Reading the interface of a minibinder against ribonuclease VapC

The starting design is a 64-residue helical minibinder that lays its first two helices against ribonuclease VapC from Streptosporangiaceae. Every effect on binding described here, like every structure, comes from a prediction model and not from a laboratory test.

Target sequence: MPCDSGPLIATFDPGDRFHARCTRLLMTWPGRLVIPEPVLGETCNFLRNNVRKGAELEAALLEAVTAHEGDFVVVGPTAEDRQRASQLVRRLVTAPMGYVDATVLAMAERLSITDVATTDAKFVGLAHGVSRITPLAWPFQEYAGWPAQRARIT

Starting design: NRRYENLEFIYEIFEKFVEINADDEDRVRKRLSTLADILEDLLERDPDNEFLREMLRRVRRKLR

Modelled complex:
């Protein structure tokens, strides 16, 4: 499941309104978590600049990600992913979809993955008009049942 | 096994958070309580899971 910065940040901040939902989502997701490398950078910068003890939490996140390589995967975008992200940003210049969001969508398209961990409710709406996939924005669908089993069935 | 590998990652992050924020009891207790609630719910559905029992035992010990 491709993961956006919102869910990662939420698990580090007990005061975040999505803290419990995102913690549960990441703990219980039956597949591998895929962190696009731009998302890791965005998350690290947010922690360092906006969260109490953020620099130490950034170090802790990087240590944990490197220790769990293979099961919790940081993936750089391919040249094809960057080209697709560029097209998405260009089509959506008037919409709130930046490079990091476009990269998440491009990678989800290439990997044929519909389940995306994000706290951005606009992500699904923006993807619908421009993408061959319709991503399911988790955790917003948490109370609709467990999404991974539905996605694997389809 | 693979469906619990994300639990090991989250648990490692949790332990590091507790160490880093040891001076902020309220933040630590809130994160511990969130983990305990999730682990209790998972154990209702998988009561014989020794990994979940061990994690919950460790979380509860820190909540004392």

On helix 1, binder N6 hydrogen bonds to the target's backbone, while F9, I10, I13, F17 and I20 cover a largely nonpolar surface. On helix 2, binder T34, L35, I38 and L42 follow the target helix running from H19 to T28. Salt bridges link the binder to target D13, R24, R52 and E63. Each variant is built on the current lead, the best design so far, and compared with it.

Q: Binder I38, on helix 2, rests against target T23, R24 and M27. Is predicted binding enhanced by I38->W?

A: No, it is diminished. The model cannot place this variant with confidence, so its contacts are unknown. The indole ring may be too large for the space between the helices.

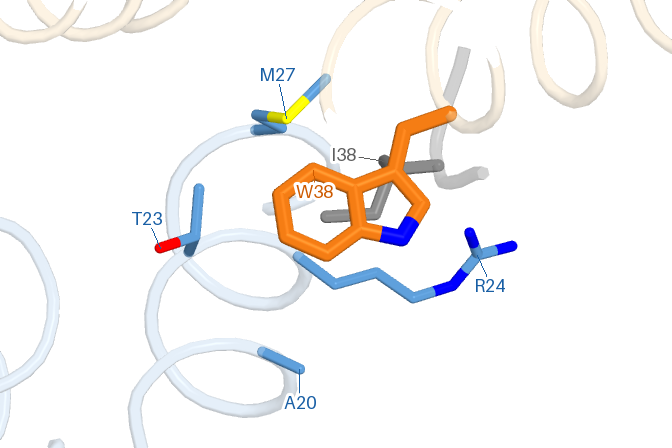
I38->W near target T23, R24 and M27, with the old side chain gray, the new one orange and target residues blue. Here and below, any dashes link polar atoms that lie close in one sampled model; some don't hold up in repeat predictions, and the text doesn't count them.

Q: Binder N6, at the start of helix 1, hydrogen bonds to the backbone of target W29 and G31 and touches L33. Should I prioritize N6->M when choosing which binders to make?

A: No, deprioritize it; predicted binding falls. Methionine touches target L33 and F72 but loses the hydrogen bonds. Nonpolar contact apparently cannot replace an amide that satisfies exposed backbone groups.

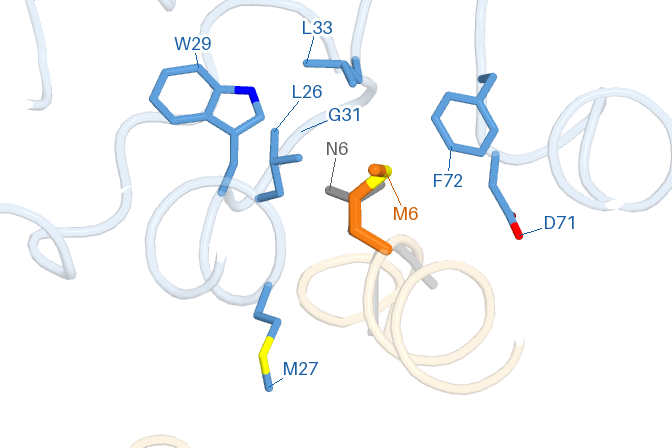
N6->M near target W29, G31, L33 and F72.

Q: In which direction does I38->V, which shortens the binder side chain lying on target T23, R24 and M27, push predicted binding?

A: Nowhere; it stays about level. Valine gives up target T23 but keeps R24 and M27. The site seems to accept a little less bulk more readily than much more.

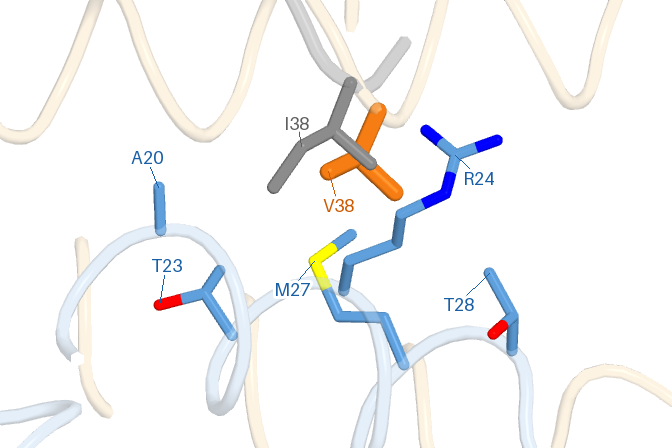
I38->V near target T23, R24 and M27.

Q: Binder T34, on helix 2, lies against target H19 and A20. What does T34->V do to binding?

A: Nothing notable; predicted binding holds steady. Valine has nearly the same shape and keeps the same partners, suggesting that the threonine hydroxyl contributes little.

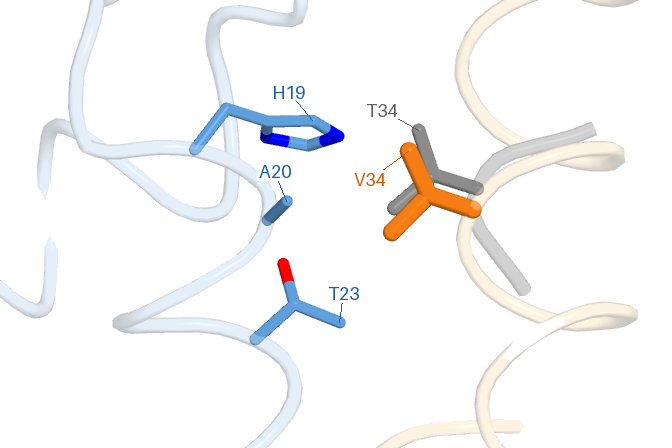
T34->V near target H19 and A20.

Q: Binder R27, on helix 2, forms a salt bridge with target D13 and touches R52. Is predicted binding enhanced by R27->L?

A: No, it is essentially unaltered. Leucine leaves both partners and settles against target P14. Either that nonpolar contact compensates, or the salt bridge is worth little.

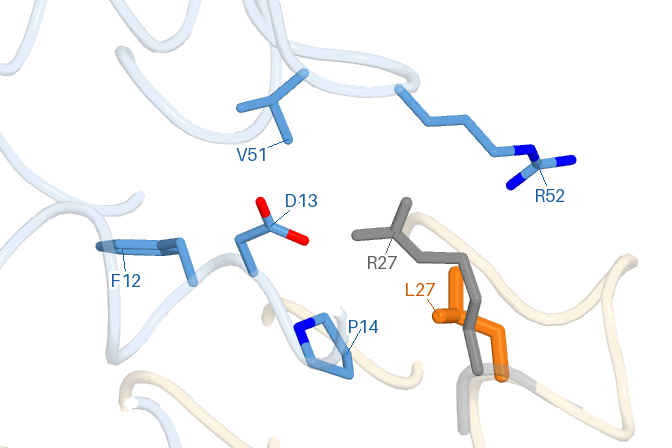
R27->L near target D13, P14 and R52.

Q: Binder E12, on helix 1, touches target A64 and hydrogen bonds to H68. Should I prioritize E12->I?

A: There is no particular reason to; predicted binding is about the same. Isoleucine leans on target H68 without a hydrogen bond, so that bond appears dispensable.

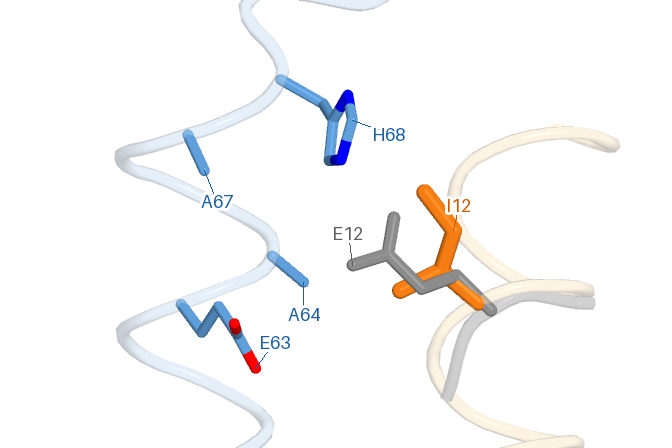
E12->I near target A64 and H68.

Q: Binder F9, on helix 1, sits among target A64, V65, H68 and F72. In which direction does F9->W push predicted binding?

A: Neither way. Tryptophan keeps target H68 and F72 and trades A64 and V65 for L33. The larger ring seems to shift across the patch without fitting it better.

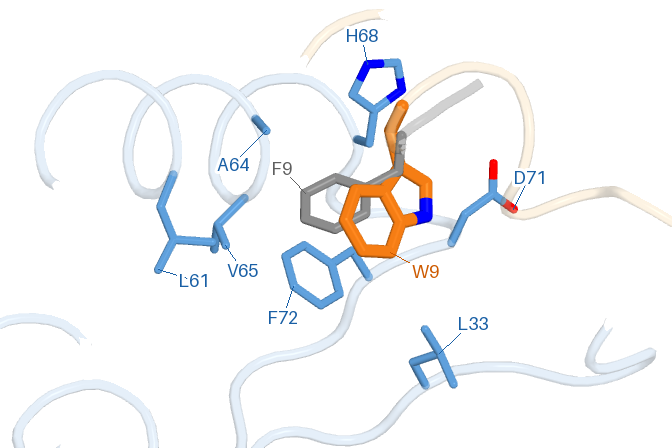
F9->W near target L33, A64, V65, H68 and F72.

Q: Binder K16, on helix 1, lies over target A60 and forms a salt bridge with E63. What does K16->R do to binding?

A: Little, according to the prediction. Arginine, also long and positively charged, keeps both interactions. The starting design is still the current lead.

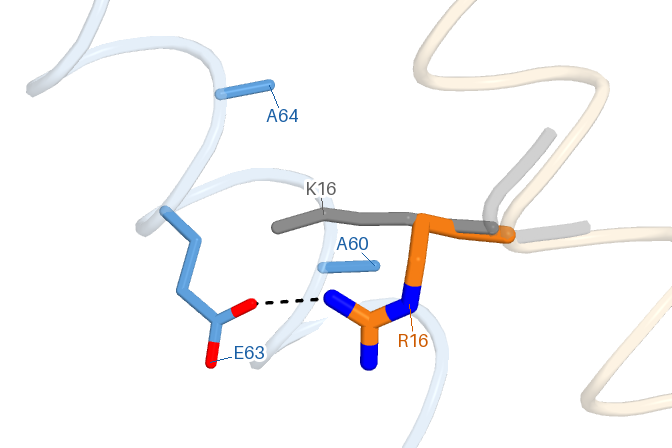
K16->R near target A60 and E63.

Q: Binder E5, in the loop before helix 1, only grazes target D71. Is predicted binding enhanced by E5->P?

A: Yes, it is enhanced, and this variant becomes the current lead. Proline nestles against target P30, and binder R31 gains contact with target P14. Proline may help by stiffening the entry to the helix, offering a nonpolar ring and removing a negative charge near target D71.

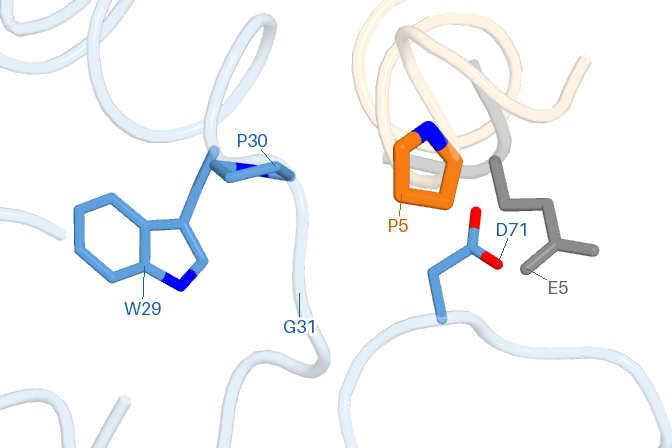
E5->P near target P30 and D71.

Q: Binder F17, on helix 1, contacts target P14 and L57. Should I prioritize F17->Y?

A: Not especially; predicted binding is essentially unchanged. Tyrosine keeps both partners, so the ring probably does the work and the added hydroxyl is merely tolerated.

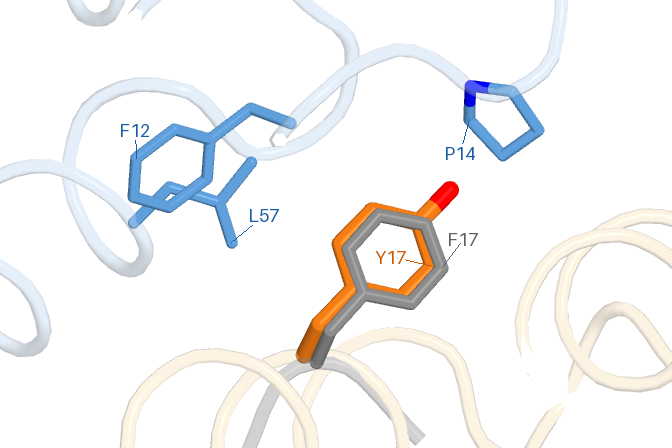
F17->Y near target P14 and L57.

Q: Binder K16 meets target A60 and E63. Binder R31, on helix 2, hydrogen bonds to the backbone of target T11 and touches T11, P14 and H19. In which direction does K16->R/R31->F push predicted binding?

A: Upward, and both mutations enter the current lead. Binder R16 stays on target A60, without the salt bridge in this model. Binder F31 gives up the hydrogen bond and fits against target F12, P14 and H19, a ring-rich patch that should suit phenylalanine. Since K16->R alone made little difference earlier, R31->F is the likelier cause, though it is never tested alone.

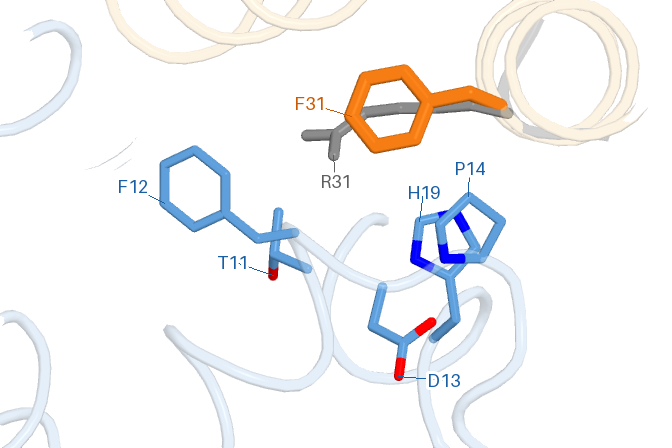
R31->F near target T11, F12, P14 and H19.

Q: Binder N6 still hydrogen bonds to the backbone of target W29 and G31 and touches L33. What does N6->E do to binding?

A: It weakens predicted binding. Glutamate only brushes its neighbours, including the acidic target D71, and binder P5 loses target P30. Like methionine, glutamate is longer than asparagine and has no side-chain hydrogen bond donor, which may explain both results.

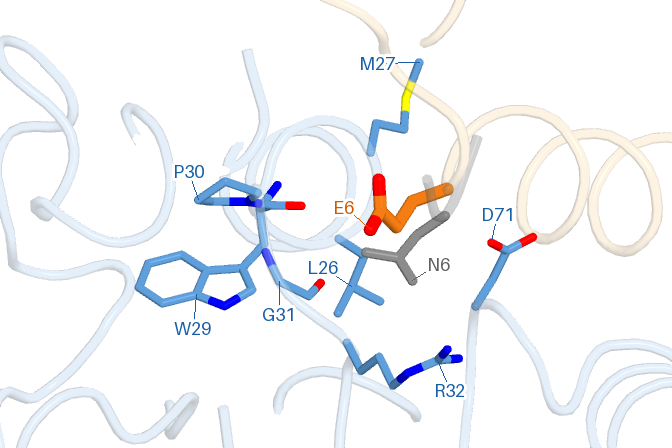
N6->E near target W29, P30, G31 and D71.

Q: Binder D37, on helix 2, has only marginal contact with target R24. Is predicted binding enhanced by D37->G?

A: No, it is essentially unaltered. Glycine is just as peripheral, so the aspartate probably adds little. Glycine generally destabilizes helices, but no cost shows here.

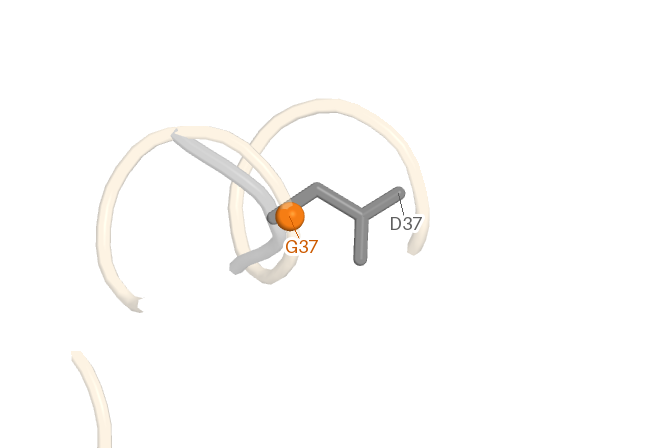
D37->G, with no target residue close enough to be drawn.

Q: On helix 1, binder I10 contacts target L26 and M27, and binder E12 touches and hydrogen bonds to target H68. Should I prioritize I10->D/E12->Y?

A: Nothing argues for it; predicted binding is about level. Aspartate keeps only target M27, while tyrosine spreads over E63, A64 and H68 and hydrogen bonds to E63. A charge on a nonpolar surface is usually costly, so tyrosine may be offsetting a loss, but the two effects cannot be separated.

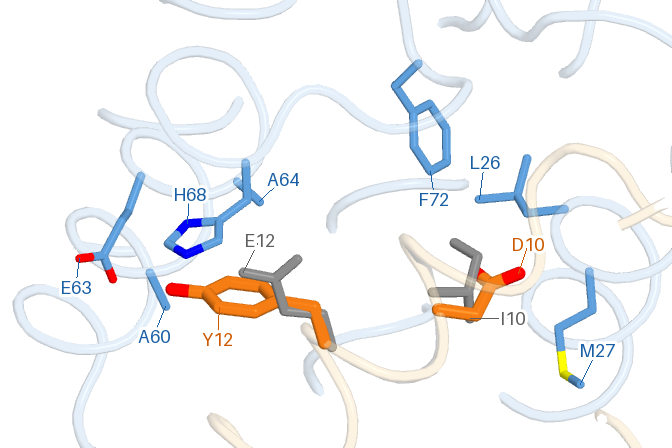
I10->D/E12->Y near target L26, M27, E63, A64 and H68.

Q: Binder L42, late in helix 2, touches target T28. In which direction does L42->M push predicted binding?

A: Upward, and the mutation joins the current lead. Methionine keeps target T28 and also reaches M27, probably because its flexible, unbranched chain extends farther than leucine. Elsewhere, binder N6 switches a backbone hydrogen bond from target W29 to L33.

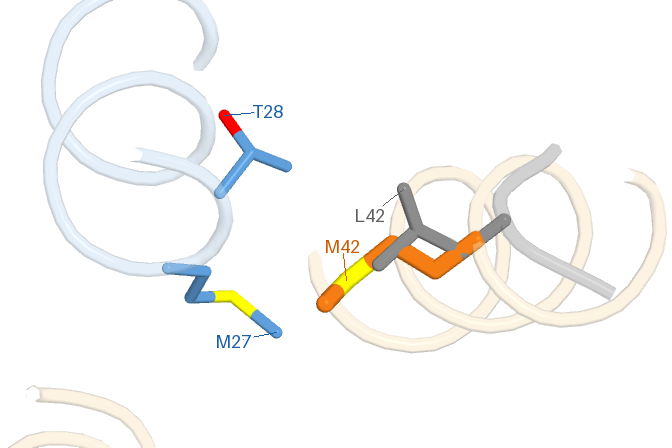
L42->M near target M27 and T28.

Q: Binder R2, in the opening loop, has no lasting target contact, and binder E8, on helix 1, skims target H68. What does R2->I/E8->P do to binding?

A: Nothing notable in the prediction. Isoleucine stays clear of the target and proline hardly meets H68. Unlike the proline at binder position 5, this one finds no real partner.

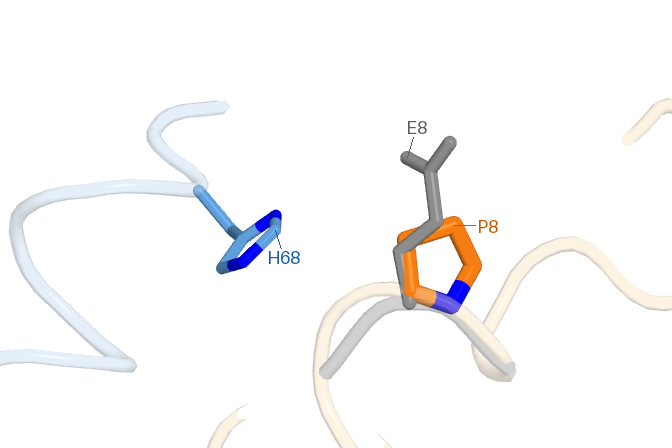
E8->P near target H68.

Q: Binder F51, on helix 3, makes no sustained contact with the target. Is predicted binding enhanced by F51->R?

A: No, it is essentially unaltered. Arginine also stays off the interface. Binder D24 loses its salt bridge with target R52 and other contacts shift, with no evident net effect.

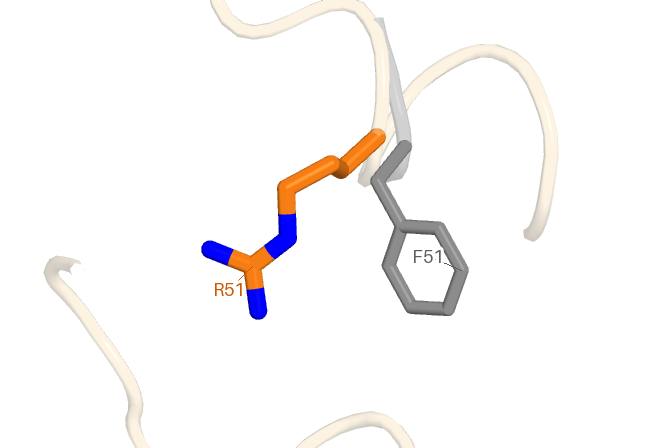
F51->R, with no target residue near enough to appear.

Q: In the current lead, binder R27 forms a salt bridge with target D13 and touches P14 and R52. Should I prioritize R27->L in this setting?

A: There is no particular reason to; predicted binding again holds steady. Leucine keeps only target P14. Since arginine already touches that residue, the result further suggests that the salt bridge is optional.

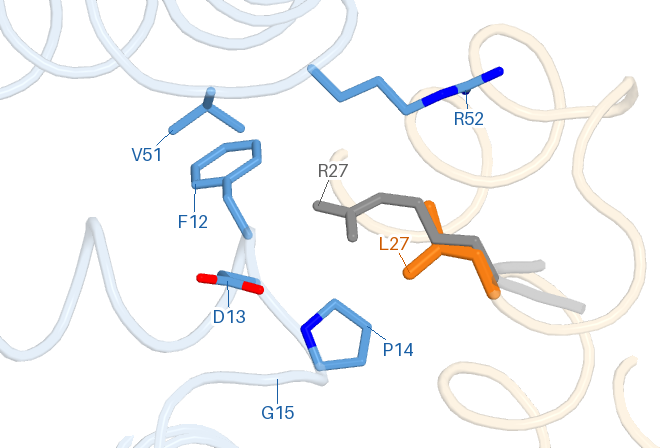
R27->L near target D13, P14 and R52.

The best design overall carries E5->P/K16->R/R31->F/L42->M. Its predicted binding is far better than that of the starting design, and its interface is modelled with confidence.

Final design: NRRYPNLEFIYEIFERFVEINADDEDRVRKFLSTLADILEDMLERDPDNEFLREMLRRVRRKLR

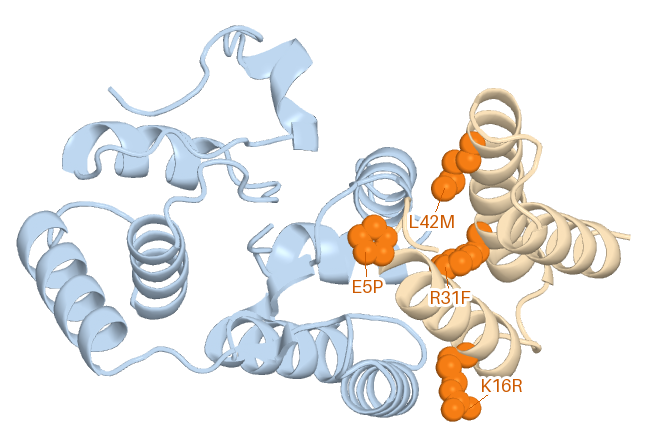
The final complex, with the target pale blue, the binder pale orange and the side chains that differ from the start as orange spheres.

For this target, the predictions favor close nonpolar contact around a well-placed polar anchor. The anchor is asparagine at binder position 6, bonded to the backbone of target G31 and L33 in the final design. Beside it, they favor proline at binder position 5, against target P30.

On binder helix 2, they favor methionine at 42 to span target M27 and T28, a modest branched side chain at 38, and probably phenylalanine at 31 against target F12, P14 and H19. On helix 1, the aromatic rings at 9 and 17 cover nonpolar patches and tolerate the related rings tried. Binder L7, I13, I20 and L35 also line the interface but are not tested.

The hydrogen bond from binder position 12 and the salt bridge from 27 appear optional, and the changes tried at peripheral positions 2, 8, 37 and 51 offer no predicted gain. The predictions argue against tryptophan at binder position 38, and against methionine or glutamate in place of binder N6.